# Nanobody substitutions against a DUF2789 protein

A phenylalanine in a loop marks the site on this target, a DUF2789 domain-containing protein from Pseudomonadota. Every structure here is computed, and every outcome reflects a model's assessment of the interface rather than a measurement.

Target sequence: MQPPTHTLPNLFKQLGLADDPVSIDQFIATHSPLKPELHLADAFFWSPSQAQFLRDEIRDDADWAEVVDQLDVLLRKGRGLSG

Starting nanobody: QVQLVESGGALVQPGGSLRLSCAASGFISSIEAMRWYRQAPGKEREWVAAIAKRNGETTYEDSVKGRFTISRDDARNTVYLQMNSLKPEDTAVYYCAAVTQERVRGTGLTRWYLHWGQGTQVTVSS

Predicted structure:
Amino acid sequence: MQPPTHTLPNLFKQLGLADDPVSIDQFIATHSPLKPELHLADAFFWSPSQAQFLRDEIRDDADWAEVVDQLDVLLRKGRGLSG
Amino acid sequence: QVQLVESGGALVQPGGSLRLSCAASGFISSIEAMRWYRQAPGKEREWVAAIAKRNGETTYEDSVKGRFTISRDDARNTVYLQMNSLKPEDTAVYYCAAVTQERVRGTGLTRWYLHWGQGTQVTVSS
């Protein structure tokens, strides 16, 4: 098995999102901050299939859960607008 | 592509009200949400409110809940921020922003963008 490992860019590609560093930064800037009570998978900007992938992978795969937690932290900092 | 023009900024007294407008034009079919941000002198730009295009869901930063209301007029492609019970702390340049999504040609992947207006000054002072 190729070790493209569970990384943030690979998560973006699995979600059908552009995965280059600029696109990831833009996504985070665009959607942060998530409100404190909102679970990541419940955000309005996910398609139903994206939301389901996030819910399933958090539950079923510890390595994806770690990457999803990383994204969750980034989206809650409110720092997407800083340079 | 997407152009945003804010208006309605003014000098108001504490306790007063003001309604900001943000007119969107250009490739507006790609807009998924509209947001208001503000930037006080010497501070970082901060998010204030958002409205999702698809379901109309609104969200607010805690310090403005109950005082500010974001709304939209789809016929005019315009988003409003009604600001009530204004405080000196609300003094800032207010920016409208549009959240857009587009497919990356040749890949099937999507990319998200944030587009900014020029800003409108709100000053709350005696």

Numbering is sequential along each chain, not by an antibody scheme. Substituted residues always belong to the binder. Each candidate is built on and compared with the current lead, initially the starting nanobody.

## p.Gln101Glu/p.Trp112Phe

In CDR3, Gln101 has no steady contact, while Trp112 rests against target Phe27, Thr30, His31 and Phe45. Will these substitutions let the binder engage more strongly?

Result: No, less strongly, by prediction. No reliable pose emerges, so contacts cannot explain why.

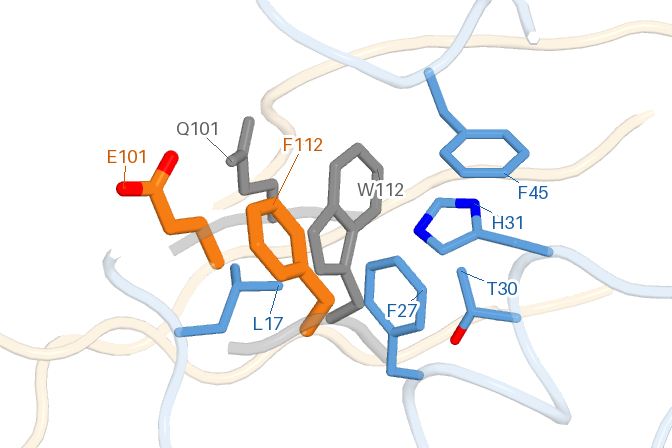
p.Gln101Glu/p.Trp112Phe near target Phe27, His31 and Phe45, with old side chains gray, new ones orange and target residues blue. Only one of the repeated predictions is pictured each time, with dashes for its possible hydrogen bonds; the description keeps to bonds found in a majority of the models.

## p.Ala52Val

Ala52 in CDR2 touches target Phe44. Does valine here enhance affinity over the current lead?

Result: Yes, predicted affinity is greatly enhanced, and this candidate becomes the lead. Valine's larger hydrophobic side chain probably covers the same ring better, outweighing lost contacts with target Ser32 and Pro33.

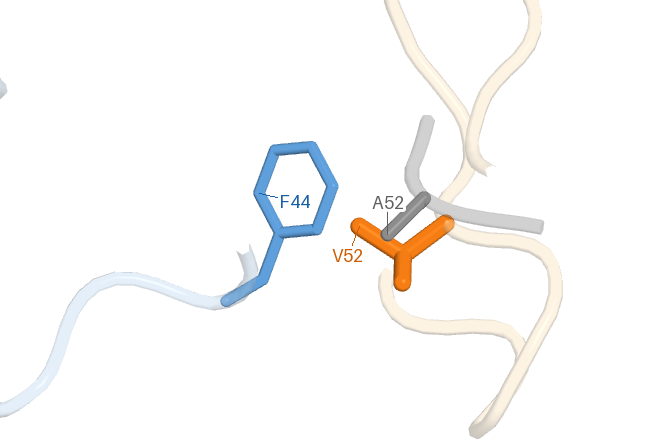
p.Ala52Val beside target Phe44.

## p.Glu32Asp/p.Leu114Val

Glu32 in CDR1 grazes target Phe44, and Leu114 in CDR3 meets target Leu81. What is the expected outcome of shortening both?

Result: Probably diminished binding. Asp32 has no steady contact, while Val114 touches target Thr30 and Leu81. Either substitution could be responsible.

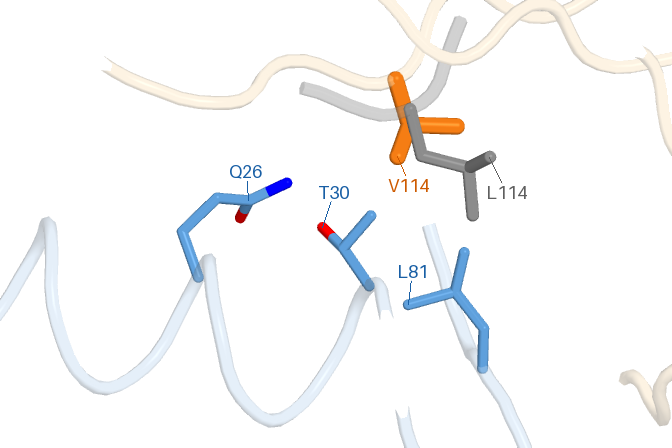
p.Leu114Val near target Gln26, Thr30 and Leu81.

## p.Glu32Asp/p.Arg35Gln

In CDR1, Glu32 skims target Phe44, while Arg35 hydrogen-bonds to the target's Thr30 backbone and touches its Ser82. What happens to affinity when both change?

Result: Predicted affinity falls sharply. The model cannot place this candidate confidently, leaving the cause open.

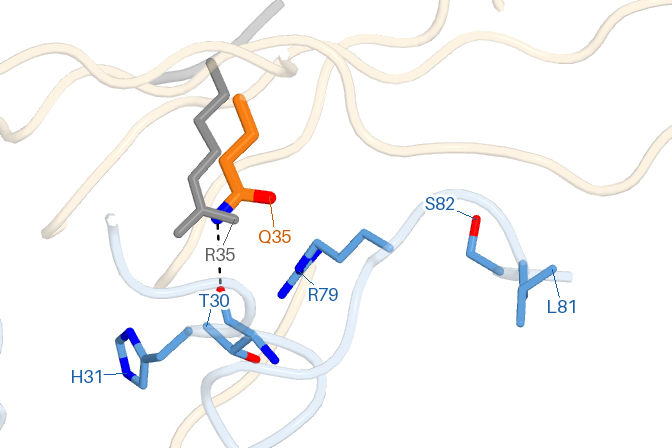
p.Arg35Gln near target Thr30, His31 and Ser82.

## p.Ala33Trp

Ala33 in CDR1 sits against target Phe44. Is binding better with tryptophan, or not?

Result: Not. Modelled binding is far worse, although Trp33 touches target His31, Phe44 and Phe45 and hydrogen-bonds to the Thr30 backbone. Its bulk may crowd a patch that binder Trp112 already occupies.

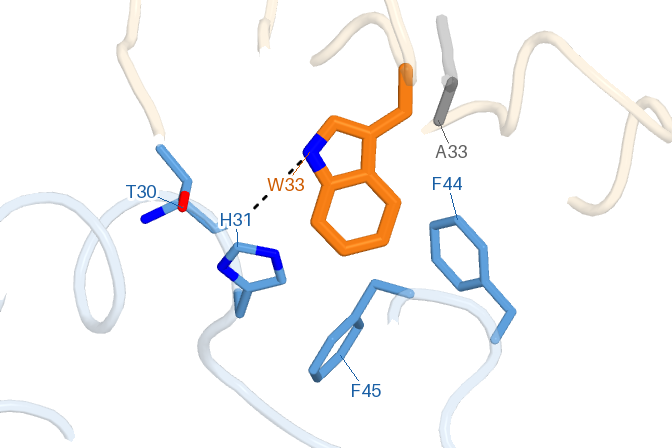
p.Ala33Trp among target Thr30, His31, Phe44 and Phe45.

## p.Arg35Lys/p.Thr110Asn

Arg35 bonds to the target's Thr30 backbone, and Thr110 in CDR3 pairs backbone to backbone with target Gly16 and Ala18. Will this candidate engage more strongly?

Result: No, about as strongly in the prediction, so the lead stays. These hydrogen bonds all survive, plausibly because lysine remains a positively charged donor and asparagine offers the same backbone groups.

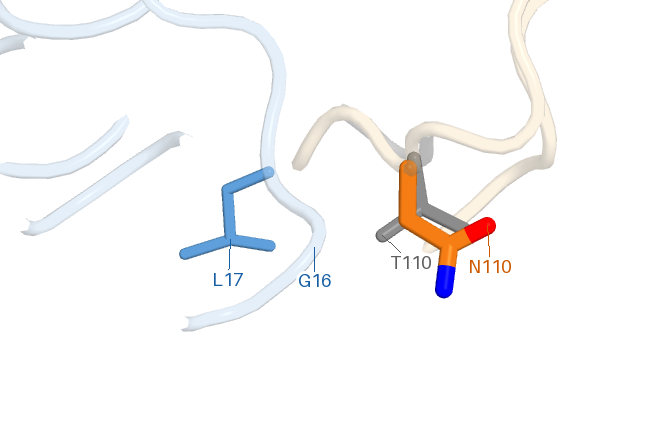
p.Thr110Asn beside target Gly16 and Leu17.

## p.Glu32Gln

Glu32 only brushes target Phe44. Does its neutral counterpart enhance affinity?

Result: No, computed affinity is diminished. Gln32 brushes the same ring, while elsewhere the binder gains contacts with target His31, Ser32 and Pro33 and loses one with Leu81. These shifts offer no clear explanation.

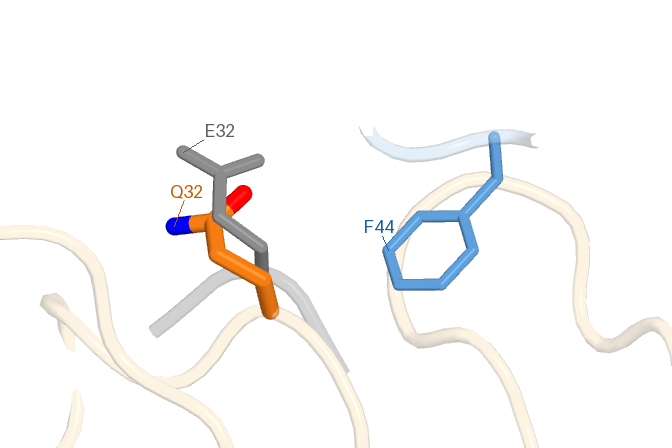
p.Glu32Gln near target Phe44.

## p.Val99Ala/p.Tyr113His

In CDR3, Val99 lightly touches target Thr30 and His31, and Tyr113 skims target Gln26 and Thr30. What is the expected outcome of these smaller side chains?

Result: Probably improved binding, and both are carried forward. Their own contacts stay light. Binder Arg35 gains a bond to target Ser32, and framework Trp47 meets target Pro33, while binder Arg111 loses its salt bridge to target Asp20 and its bond to Ser23. Less bulk may let the nanobody settle differently.

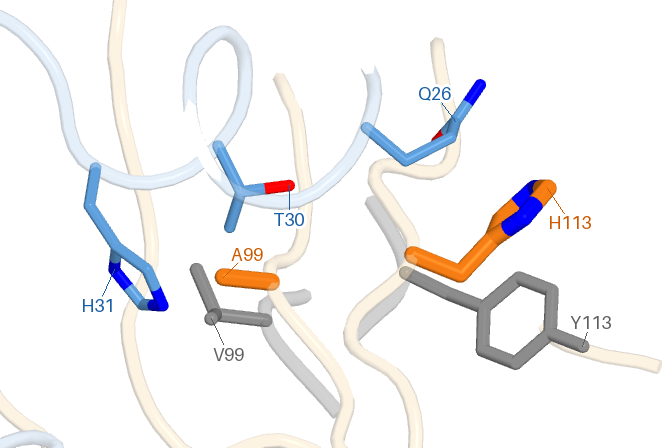
p.Val99Ala/p.Tyr113His near target Gln26, Thr30 and His31.

## p.Glu32Gln/p.Thr100Ile

Glu32 still grazes target Phe44, and Thr100 in CDR3 has no stable target partner. What happens to affinity with this pair?

Result: Predicted affinity rises, making this the current lead. The contacts are unchanged and do not explain it. Gln32 alone fares worse on an earlier lead, but the different background prevents crediting Ile100 alone.

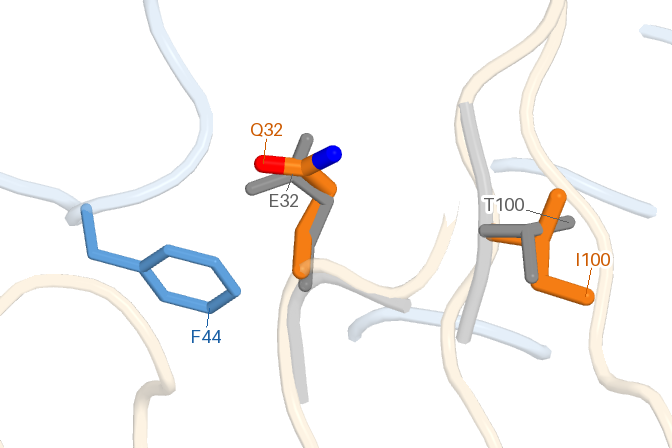
p.Glu32Gln/p.Thr100Ile with target Phe44.

## p.Arg111Gln/p.Trp112Met

Arg111 in CDR3 now just brushes target Ala18 and Ser23, while Trp112 lies against target Phe27, Thr30, His31 and Phe45. Is binding better after replacing both?

Result: No, it is predicted to be worse. Gln111 hydrogen-bonds to target Ser23, and Met112 adds a backbone bond to Phe27 but stops packing against Thr30 and Phe45. Losing the broad aromatic surface may outweigh the new bonds.

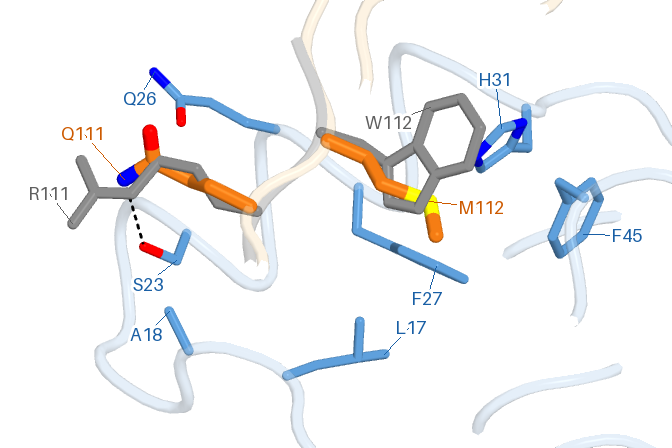
p.Arg111Gln/p.Trp112Met near target Ser23, Phe27, His31 and Phe45.

## p.Trp112Tyr

Trp112 nestles among target Phe27, Thr30, His31 and Phe45. Will tyrosine let the binder engage more strongly?

Result: No, far less strongly in the model. Tyr112 touches target Leu17, Phe27, Thr30 and His31, but trades packing against Phe45 for a hydrogen bond to its backbone. A smaller ring with a polar tip probably suits this largely hydrophobic patch poorly.

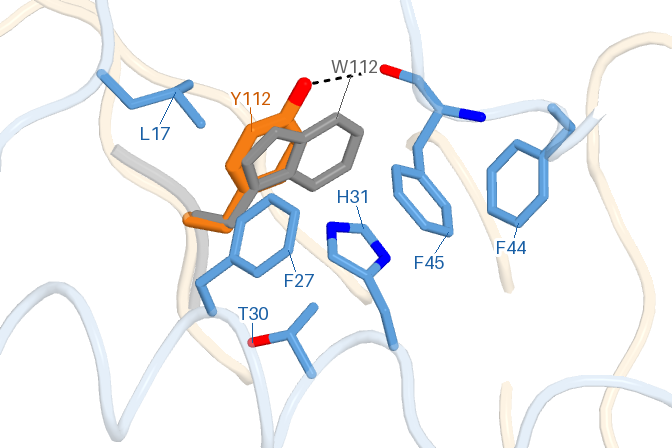
p.Trp112Tyr among target Leu17, Phe27, His31 and Phe45.

## p.Arg35Gln/p.Arg111Tyr

Arg35 bonds to the target backbone at Thr30 and Ser32, and Arg111 skims target Ala18 and Ser23. Does this candidate show enhanced affinity?

Result: No, predicted affinity is diminished. Tyr111 stays marginal, and Gln35 keeps only the Thr30 bond. Shorter, neutral glutamine may bridge backbone carbonyls less well, though its effect is not isolated.

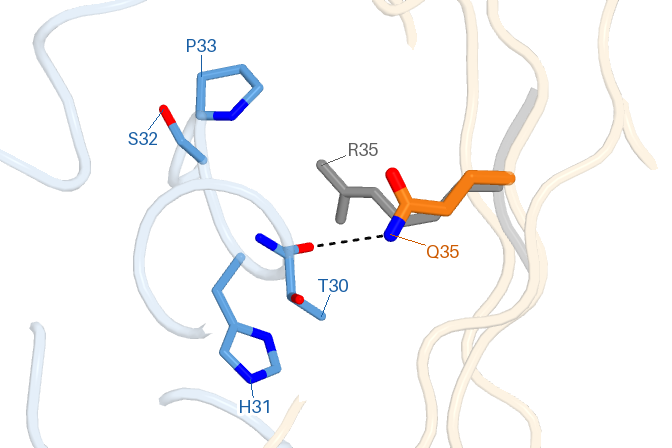
p.Arg35Gln near target Thr30, His31 and Ser32.

## p.Arg54Val/p.Leu114Tyr

Arg54 in CDR2 grazes target Phe44, and Leu114 now rests on target Thr30. What binding outcome is expected?

Result: Probably much diminished binding. Val54 lacks steady contact, Tyr114 shifts to target Ala29 and Leu81, and contacts with target Ser32 and Pro33 disappear. The larger ring may displace the binder, but either substitution could contribute.

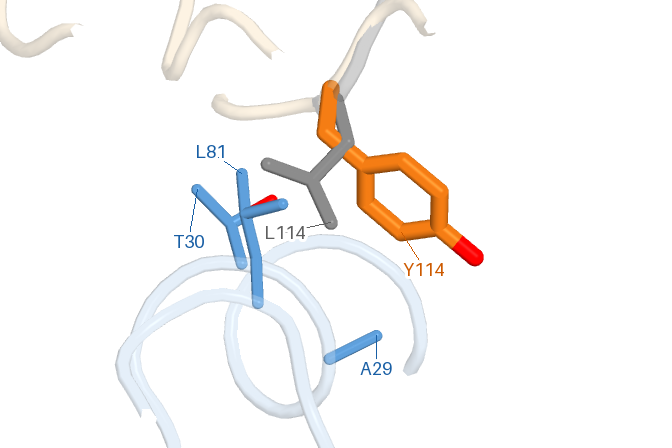
p.Leu114Tyr near target Ala29, Thr30 and Leu81.

## p.Ala33Val/p.Ala99Lys

Ala33 meets target Phe44, and Ala99 brushes target Thr30. What happens to affinity when both grow?

Result: Computed affinity falls steeply, with no dependable pose. Crowding is a possible cause, but there are no reliable contacts to confirm it.

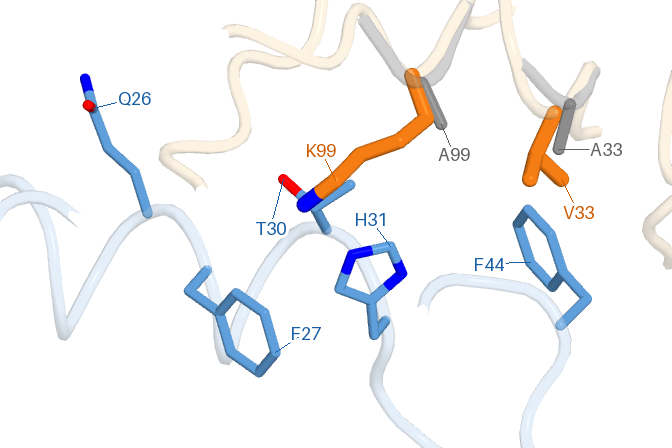
p.Ala33Val/p.Ala99Lys laid onto the earlier design's pose, near target Thr30, His31 and Phe44.

## p.Trp112Phe/p.His113Tyr

Trp112 occupies the target's aromatic patch, and His113 leans on target Gln26. Is binding better with this pair, or not?

Result: Not. It is predicted to be worse. Phe112 keeps tryptophan's partners and adds target Leu17, while Tyr113 keeps Gln26 and bonds through its backbone to target Thr30. Phenylalanine may fill the patch less completely, though the two effects cannot be separated.

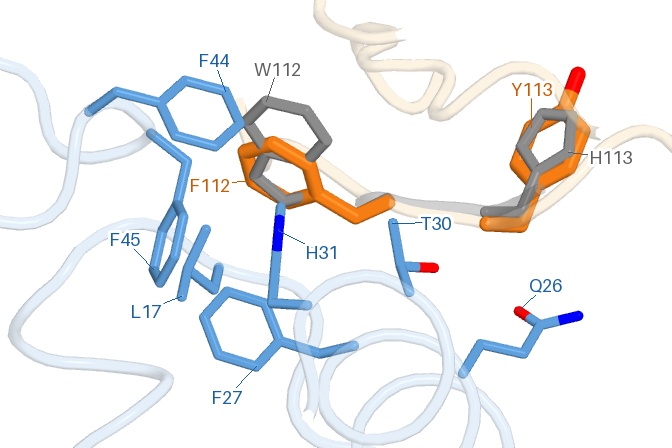
p.Trp112Phe/p.His113Tyr near target Leu17, Gln26, Phe27 and Thr30.

## p.Val52Pro/p.Thr110Pro

Val52 covers target Phe44, and Thr110 pairs with the target backbone at Gly16 and Ala18. Will prolines let the binder engage more strongly?

Result: No, much less strongly, by prediction. Pro52 still meets Phe44, and Pro110 keeps the Ala18 bond but loses the one to Gly16. Binder Leu109 also slips off target Lys13 and Gly16. Proline's missing backbone NH probably contributes.

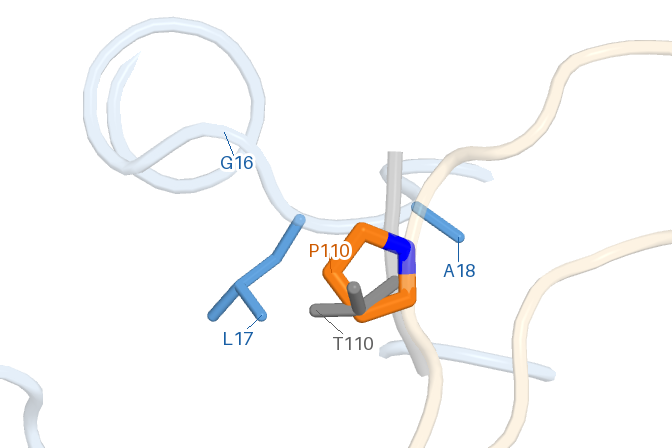
p.Thr110Pro beside target Gly16, Leu17 and Ala18.

## p.Gln32Val/p.Thr59Tyr

Gln32 skims target Phe44, and Thr59 in CDR2 touches target Lys35. Does this candidate show enhanced affinity over the current lead?

Result: No, modelled affinity is greatly diminished. Val32 settles against Phe44 and Tyr59 retains Lys35, while binder Leu109 loses target Lys13. These modest shifts do not explain so large a drop.

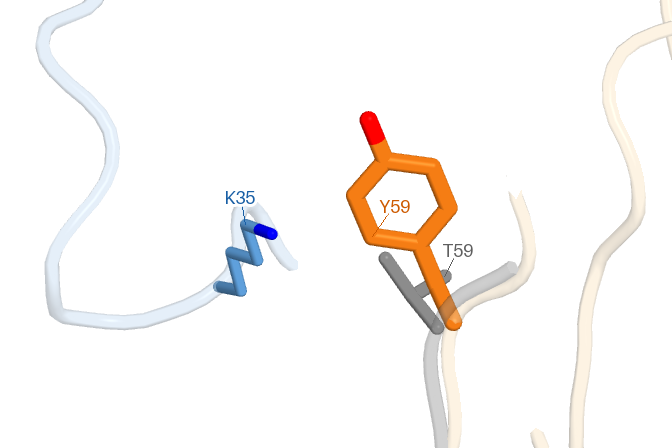
p.Thr59Tyr beside target Lys35.

## What does this target want from a binder?

The best design carries p.Glu32Gln/p.Ala52Val/p.Val99Ala/p.Thr100Ile/p.Tyr113His. Its interface is confidently modelled, and it is predicted to bind far better than the start.

Final sequence: QVQLVESGGALVQPGGSLRLSCAASGFISSIQAMRWYRQAPGKEREWVAAIVKRNGETTYEDSVKGRFTISRDDARNTVYLQMNSLKPEDTAVYYCAAAIQERVRGTGLTRWHLHWGQGTQVTVSS

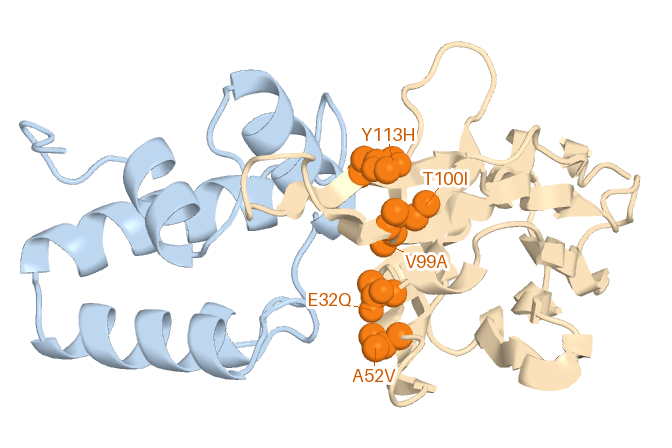
The final complex, with the target pale blue, the binder pale orange and side chains that differ from the start as orange spheres.

The predictions favor compact hydrophobic side chains against target Phe44, namely binder Ala33 and Val52, and tryptophan at binder position 112 against target Phe27, Thr30, His31 and Phe45. They favor a long, positive donor at binder position 35 for the target backbone around Thr30, and a residue at 110, threonine or asparagine, that can pair with the backbone of target Gly16 and Ala18. Binder Trp47, Thr59, Leu109, His113 and Leu114 supply the surrounding packing.

The predictions disfavor tryptophan at binder position 33 and tyrosine at 112. Paired substitutions also caution against other replacements for Trp112, glutamine at 35, proline at 52 or 110, and added bulk at 59, 99 or 114. Extra contacts alone do not ensure better predicted binding.